Nanobody design against insulin-like growth factor-binding protein 7

Target, insulin-like growth factor-binding protein 7 from a percomorph fish, possibly a single domain: LNSVCLPPAPVIVTPPGQVYNVSGSQVYLSCEAVGVPTPVLTWRKVLGGKRKAALLPGDRDNLAIQTRGGPEKHQVTGWVLISPLTEEEDGSYECHAFNSKGEASAIGEIHLVESIDEIKTGLKEDEL

Starting nanobody: QVQLQESGGGLVQPGGSLRLSCAASGDTSHVLLVGWYRQAPGHQRELVAVKEGRYRTEYTESVKGRFTISRDNARKMVYLQMNSLKPEDTAVYYCNAEIIVYRGGLVDVDEYWGQGTQVTVSS

Folding the sequences together gives this model.
Amino acid sequence: LNSVCLPPAPVIVTPPGQVYNVSGSQVYLSCEAVGVPTPVLTWRKVLGGKRKAALLPGDRDNLAIQTRGGPEKHQVTGWVLISPLTEEEDGSYECHAFNSKGEASAIGEIHLVESIDEIKTGLKEDEL
Amino acid sequence: QVQLQESGGGLVQPGGSLRLSCAASGDTSHVLLVGWYRQAPGHQRELVAVKEGRYRTEYTESVKGRFTISRDNARKMVYLQMNSLKPEDTAVYYCNAEIIVYRGGLVDVDEYWGQGTQVTVSS
């Protein structure tokens, strides 16, 4: 493709978005960034109460990080892979891309729901 | 920019109940955490309840079993149901929210507070 049009500062071209599933399932978030030189991509779980965001993968047996891409491609894709999904993974996640020219971030969300039928209704709210 | 407005405070007898409400307005696209704090005269503001996401809810020990925090995302409301009230619960109660924002292409967390509502428990 037209790599000569790639920016020096990182740009997230595919943000993680939102995923929904039930306890015990397998889920992932993905994030794709471009930049020259090729960005480094990291993941953090966003925490409230003035706690610092937690760099992944941390200590969890059910969570893994994978990346693909390289310097010649000016592109990196990263994944957070979770199996099995538990209440601990419900929440917001930051995909952060950086190089010597700048940085960019995007938020993804993992929603643990009680059943698949709760997904995408727009009329369902389980917090009340 | 987010604004929080509390309501529902008042005078109540020991053993009674009140429901505090907190209305949020403005850009509430990505609420990370909501909470209630209280401050009695001569004391520091203290945590009462916090709710982060669907599954993390914490209460200060003195209110466990009596108070319940909840949210209504469609109406942009946060509630504190207070039952079995005691004179020790007398305080100004503040609504709190932490919201994820994008600032210059980066992720940040902003904190917002309401102006407070008085709860008085006395005979």

Numbering is sequential along each chain, not by an antibody scheme. The site spans a glycine-rich target loop (Val46 to Arg51), a strand (Glu103 to Glu109), a patch formed by Glu87, Asp90 and Leu112, and an acidic stretch near the chain's end. Of the binder's three recognition loops, CDR1 meets the glycine-rich loop, CDR2 reaches that loop, the patch and the acidic stretch, and CDR3 runs from that loop along the strand.

All structures and binding effects here are a model's estimates, presumably sensible but never measured. Each round alters the template, meaning the best design so far.

Round 1. Binder Leu32 to Phe, in CDR1, comes out far behind in the prediction. Leucine rests against target Val46 and Gly48, and the ring adds Leu47. Elsewhere, binder His30 loses its hydrogen bond to target Glu109, and binder Tyr102 leaves target Ala106. The bulkier side chain may shift the binder enough to cost more than it gains. Leu32 stays.

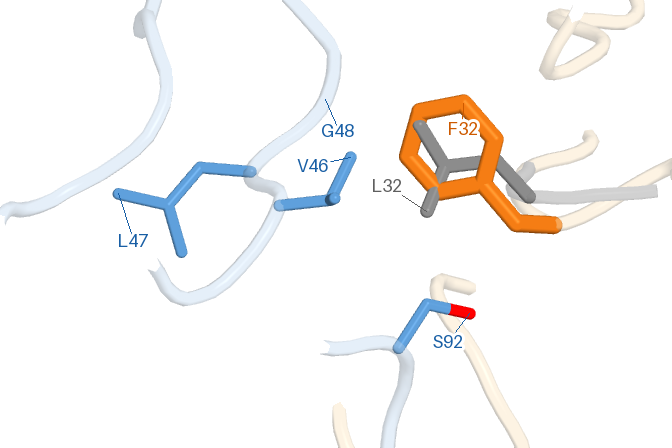
Binder Leu32 to Phe near target Val46, Leu47, Gly48 and Ser92, with the old side chain gray, the new one orange and target residues blue. Here and below, any dashes link polar atoms that lie close in one sampled model; a bond that most other predictions lack is treated as absent in the text.

Round 2. The binder takes Lys51 to His, Tyr55 to His, Glu98 to Leu and Gly105 to Tyr, and is much less likely to bind, by the model. In the template, Tyr55 covers the target's Glu87 patch, Glu98 and Gly105 hydrogen-bond to target backbone, and Lys51 only grazes target Glu127. The variant cannot be placed reliably, so no single change can be blamed. None is kept.

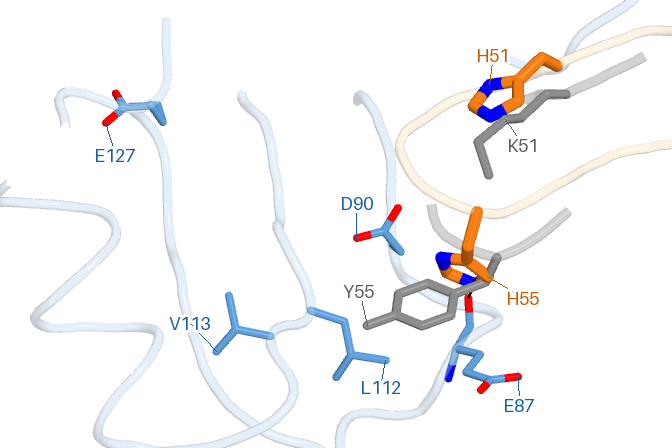
Binder Tyr55 to His and Lys51 to His, with target Glu87, Asp90, Leu112, Val113 and Glu127.

Round 3. Binder Arg56 to Ser, Glu98 to Asp, Tyr102 to Lys and Leu106 to Ile are together computed to be strongly unfavorable. In the template, Arg56 lies against target Arg51, Tyr102 against target Ala106 and Ile107, and Leu106 against target Glu103 and Ala104. A shorter acid at 98 might miss the backbone of target Gly49, but the new arrangement is too uncertain to check. The template stands.

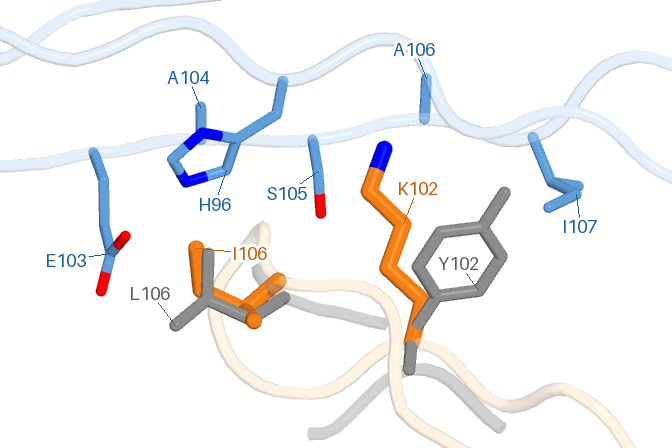
Binder Leu106 to Ile and Tyr102 to Lys, beside target His96 and the strand from Glu103 to Ile107.

Round 4. With Glu98 to Ala alone, in CDR3, the binder falls far behind in the prediction. Glutamate lies against target Gly48 and hydrogen-bonds to the backbone of Gly49. Alanine holds no lasting contact, and binder Ile100 also loses target Val46. Glycines leave their backbone exposed, and a long side chain that accepts hydrogen bonds seems well suited to gripping it. Glu98 remains.

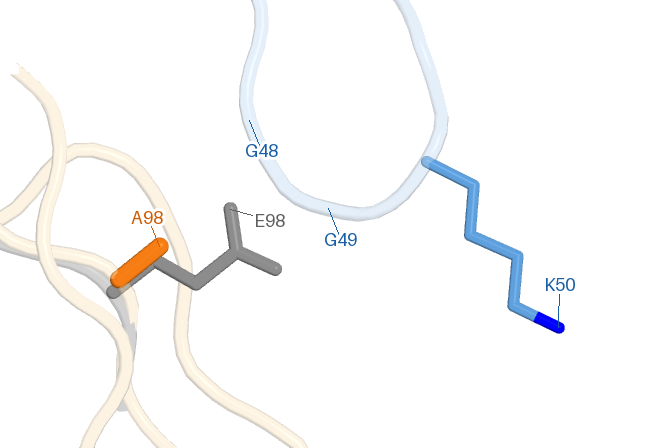
Binder Glu98 to Ala, facing target Gly48, Gly49 and Lys50.

Round 5. Binder Tyr55 to Pro, in CDR2, comes out about level in the prediction. Proline still sits against target Glu87, Asp90 and Leu112, without tyrosine's hydrogen bond to the Leu112 backbone. Binder Arg56 gains a bond to the target Glu87 backbone and trades one positive neighbor, target Arg51, for another, Lys45. The tyrosine's bond appears dispensable, or is offset by this rearrangement. The template keeps Tyr55.

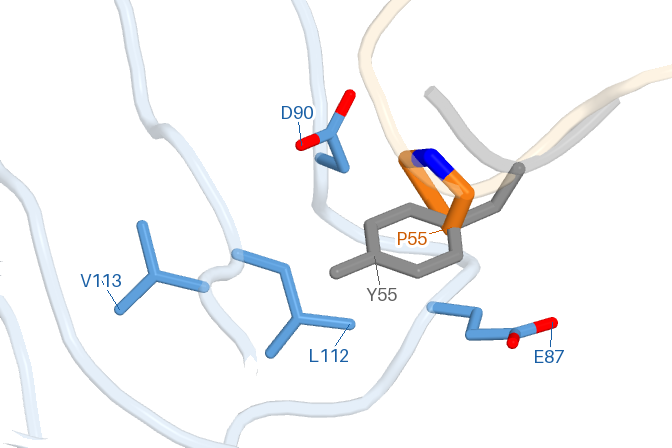
Binder Tyr55 to Pro, with target Glu87, Asp90, Leu112 and Val113.

Round 6. Leu32 to Ile, Arg56 to Phe, Gly105 to Asp and Val109 to Thr leave the binder less likely to bind, by the model. Ile32 keeps target Val46 but loses Gly48, and Phe56 finds no stable partner. Asp105 preserves the backbone bond to target Ser105 and adds Ala104, while position 109 still only brushes Val46. Binder Tyr102 stops packing against target Ile107. Lost packing may outweigh relief of the repulsion between binder Arg56 and target Arg51. The set is dropped.

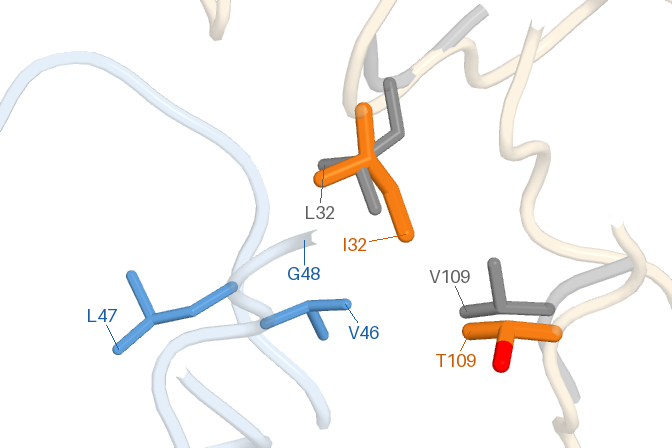
Binder Leu32 to Ile and Val109 to Thr, near target Val46, Leu47 and Gly48.

Round 7. The prediction puts binder Lys51 to His, Tyr55 to Phe, Arg56 to Thr and Gly105 to Arg far behind the template. His51 and Thr56 make no persistent contact, and Phe55 covers the same patch without the hydrogen bond. Arg105 keeps the bond to target Ser105, touches Ala104 and bonds to the backbone of Ala9 and Pro10. Binder Tyr102 again loses its packing on target Ile107. These contacts do not readily explain so large a drop, and nothing carries forward.

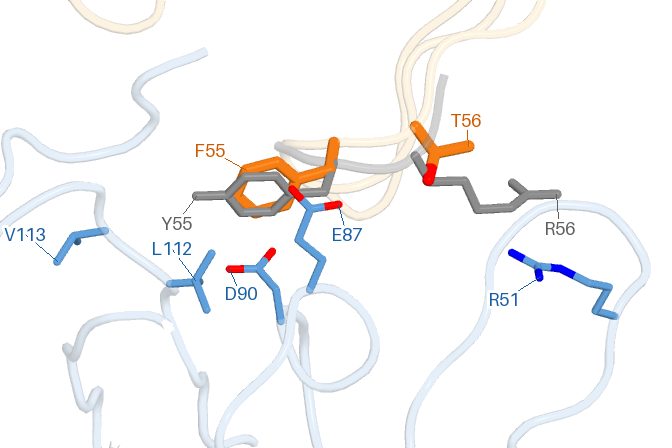
Binder Tyr55 to Phe and Arg56 to Thr, with target Arg51, Glu87, Asp90, Leu112 and Val113.

Round 8. Binder Val107 to Ala, in CDR3, is computed to be favorable. Valine touches target Glu94, Ser105 and Ile107. Alanine gives up Glu94, stays against Ile107 and forms a hydrogen bond from its backbone to Ser105. In this template, the smaller side chain may help the loop settle against the strand. Ala107 enters the template.

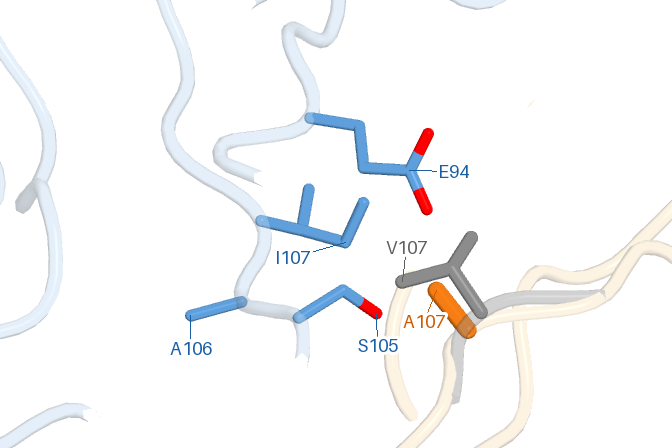
Binder Val107 to Ala, beside target Glu94, Ser105, Ala106 and Ile107.

Round 9. Binder Glu98 to Pro is computed to be heavily unfavorable. The model finds no dependable arrangement for the pair. Proline cannot supply glutamate's hydrogen bond to the target Gly49 backbone and may also distort the base of CDR3. Glu98 is retained.

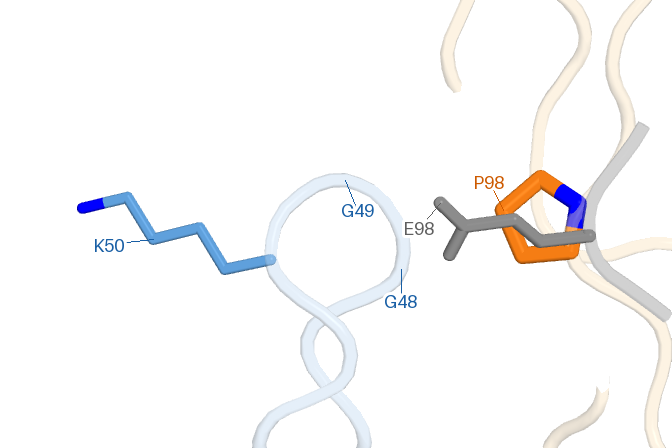
Binder Glu98 to Pro, with target Gly48, Gly49 and Lys50.

Round 10. Changing Leu33 to Ala, in CDR1, makes the binder more likely to bind, by the model. Leucine presses on target Gly48, whereas alanine only skims Gly48 and Gly49. Binder Glu52 now meets target Leu47, binder Arg56 rests on target Arg51, and binder Glu98 gains a bond to the target Lys50 backbone, although binder Tyr102 loses packing on target Ile107. Removing bulk plausibly lets the target loop seat more closely. Ala33 is carried forward.

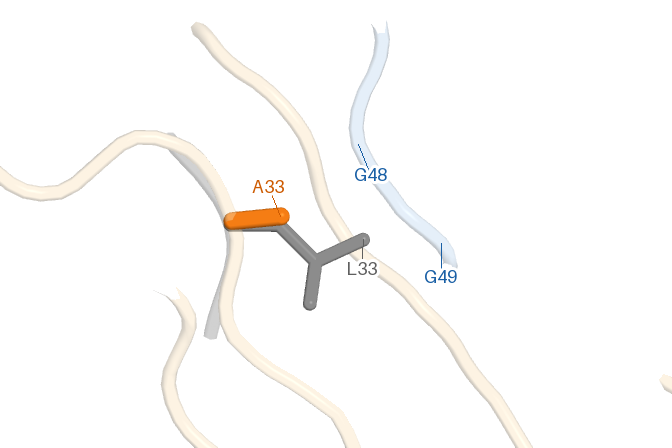
Binder Leu33 to Ala, opposite target Gly48 and Gly49.

Round 11. Binder Ile100 to His, in CDR3, is computed to be roughly neutral. In this template isoleucine touches target Ile107. Histidine adds Val46 and a hydrogen bond to Ser92, and the backbone of binder Arg54 bonds to target Asp90. The cost of burying a polar ring may cancel these gains. The template keeps Ile100.

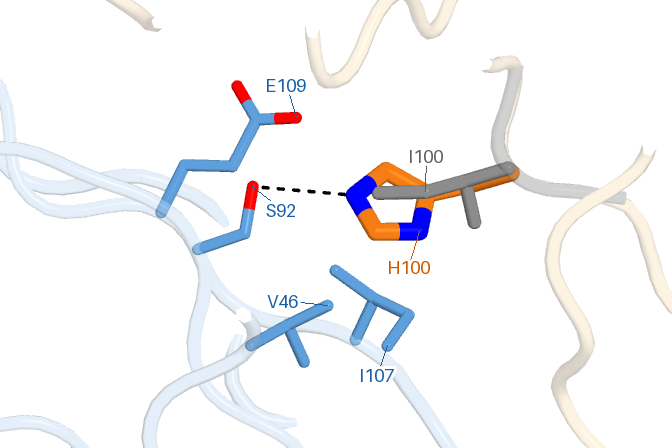
Binder Ile100 to His, among target Val46, Ser92, Ile107 and Glu109.

Round 12. A binder carrying Tyr55 to Ile, Arg56 to Ala, Gly105 to Ser and Ala107 to Ser is far less likely to bind, by the model. The first pair alters the CDR2 residues facing target Leu112 and Arg51, and the second alters the CDR3 residues bonded to target Ser105. The variant's placement is uncertain, so the cause is unresolved. All four are discarded.

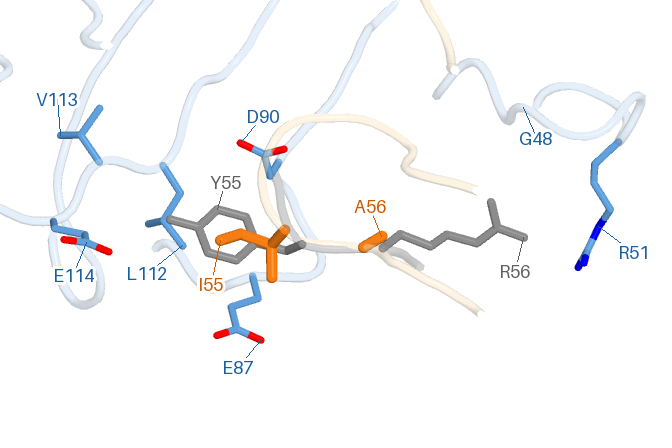
Binder Tyr55 to Ile and Arg56 to Ala, with target Gly48, Arg51, Glu87, Asp90 and Leu112 to Glu114.

Round 13. Binder Val34 to Thr, Lys51 to Ile, Ile100 to His and Glu111 to Asp together come out ahead in the prediction. Positions 34 and 51 had no stable contact, but now Thr34 lies against target Leu128 and Ile51 lightly touches it. Binder Thr28 and Ser29 gain hydrogen bonds to target Asp126. His100 repeats its contacts from round 11, Asp111 preserves glutamate's salt bridge to target Lys50, and binder Arg56 stops packing on target Arg51. Since His100 alone was neutral, better seating of the target's tail is a plausible cause, though no one change can be credited. All four join the template.

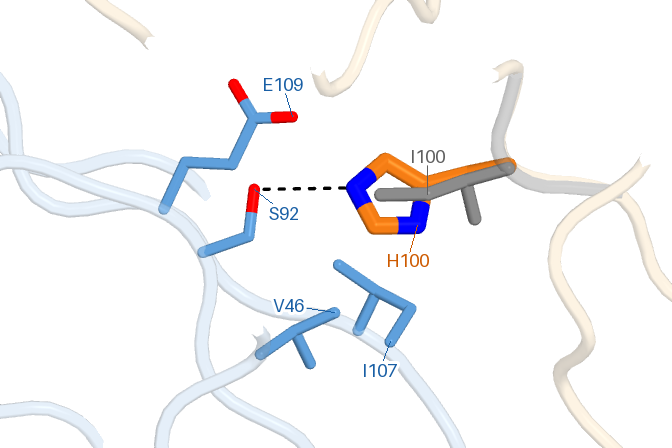
Binder Ile100 to His, one of this round's changes, with target Val46, Ser92, Ile107 and Glu109.

Round 14. Ser29 to Ala, Gly53 to Lys, Tyr102 to Glu and Leu106 to Pro send the binder far behind in the prediction. In the template, Ser29 bonds through its backbone to target Asp126, Gly53 grazes target Asp90, and Tyr102 and Leu106 line the target strand. Putting an acid and a proline there could disrupt that pairing, but no trustworthy complex emerges to show it. The template is unchanged.

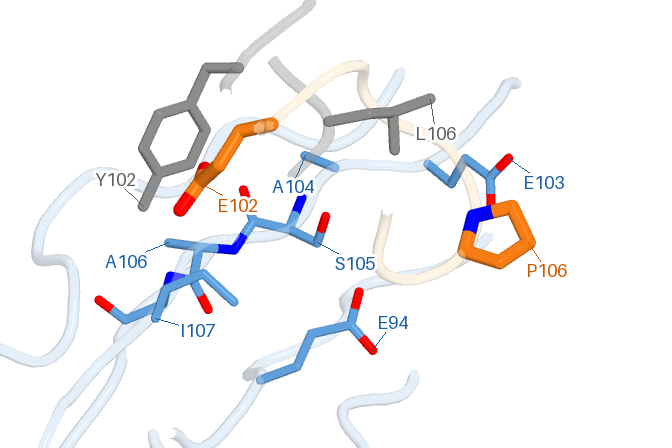
Binder Leu106 to Pro and Tyr102 to Glu, laid onto the earlier design's pose, with target Glu94 and Glu103 to Ile107.

Round 15. Binder Val31 to Gly, Tyr55 to Met, Ala107 to Pro and Asp111 to Glu are computed to be very unfavorable as a set. The model cannot dock this variant with confidence. Glycine removes the side chain touching target Leu128, and proline lacks the backbone NH that alanine can offer target Ser105. Either could matter, as could the loss of Tyr55 from the target's Glu87 patch. Glu111 bridged to target Lys50 in earlier templates and seems less suspect. None is adopted.

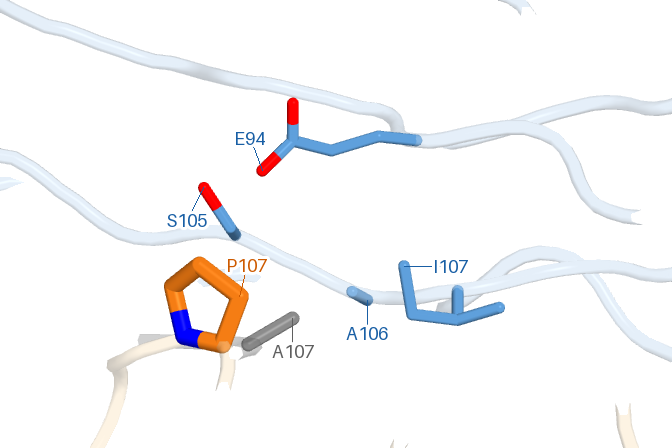
Binder Ala107 to Pro, near target Glu94, Ser105, Ala106 and Ile107.

Round 16. With Ala107 to Val, the binder is about as likely to bind as the template, by the model. Valine keeps alanine's contacts with target Ser105 and Ile107, including the hydrogen bond, and adds Glu94 and Ala106. That bond was absent with valine before round 8, which suggests that it matters more than side-chain size and that alanine's advantage depends on the surrounding design. Ala107 stays.

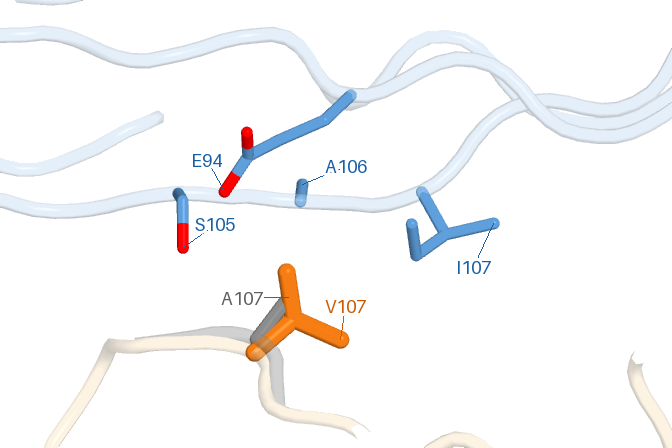
Binder Ala107 to Val, against target Glu94, Ser105, Ala106 and Ile107.

Round 17. Binder Ile51 to Val, Arg54 to Glu, Leu106 to Phe and Ala107 to Val come out far behind in the prediction. In the template, Arg54 forms salt bridges with target Glu118 and Glu127, so reversing its charge would be expected to cause repulsion. Val107 alone was neutral, but the changes at 51, near target Leu128, and 106, on the target strand, may contribute. Without a reliable structure this remains inference. The set is rejected.

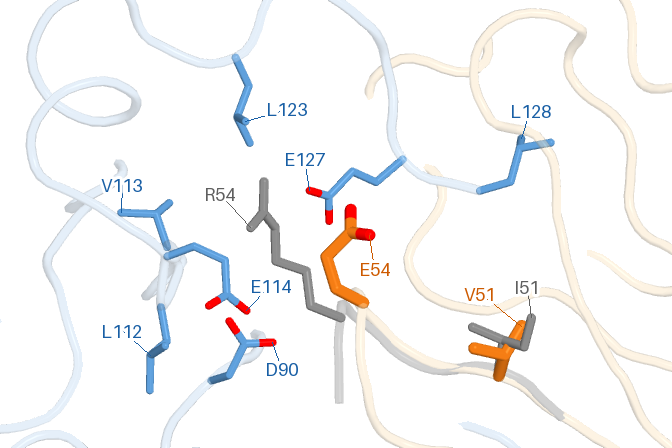
Binder Arg54 to Glu and Ile51 to Val, laid onto the earlier design's pose, with target Asp90, Leu112 to Glu114, Leu123, Glu127 and Leu128.

The best design overall is the template from round 13, which differs from the start by Ala33, Thr34, Ile51, His100, Ala107 and Asp111. It comes out far ahead of the start in the prediction, and the model is confident of its interface.

Final nanobody: QVQLQESGGGLVQPGGSLRLSCAASGDTSHVLATGWYRQAPGHQRELVAVIEGRYRTEYTESVKGRFTISRDNARKMVYLQMNSLKPEDTAVYYCNAEIHVYRGGLADVDDYWGQGTQVTVSS

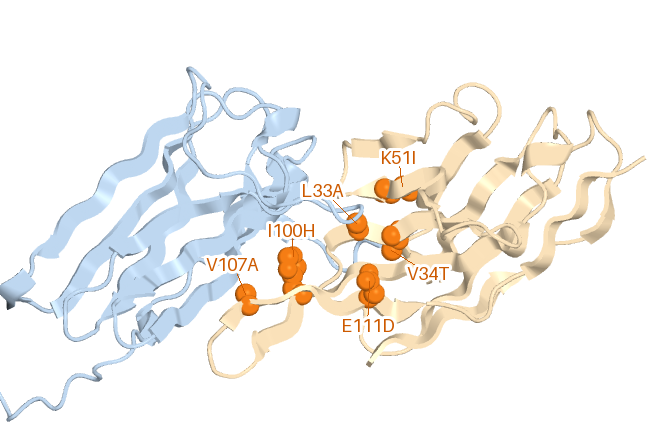
The whole final complex, with the target pale blue, the binder pale orange and side chains that differ from the start as orange spheres.

At the target's glycine-rich loop, the predictions favor polar partners and limited bulk. Binder Glu98 bonds to the backbone of target Gly49 and Lys50, and every variant replacing it falls far behind. Position 33 does better with alanine, and position 32 prefers leucine to phenylalanine. Binder Glu52 and Asp111 supply negative charge for target Arg51 and Lys50, respectively.

Along the target strand, the predictions favor backbone hydrogen bonds from binder positions 105 and 107 to target Ser105, flanked by binder Tyr102 and Leu106. In the final design, position 107 accepts alanine or valine, and earlier position 100 accepted isoleucine or histidine.

Toward the target's acidic end, the favored design carries a positive Arg54, polar bonds from binder Thr28 and Ser29 to target Asp126, and a largely nonpolar seat for target Leu128 that includes binder Ala24, Val31, Thr34 and Val78. Binder position 55 covers target Glu87, Asp90 and Leu112, with tyrosine or proline.

The clearest things to avoid, by the model, are losing binder Glu98 and adding bulk at 32 or 33. An acid at 54, proline at 106 or 107, and replacement of Tyr102 or Arg56 also appear only in designs that fall behind, but always alongside other changes, so those warnings are less certain.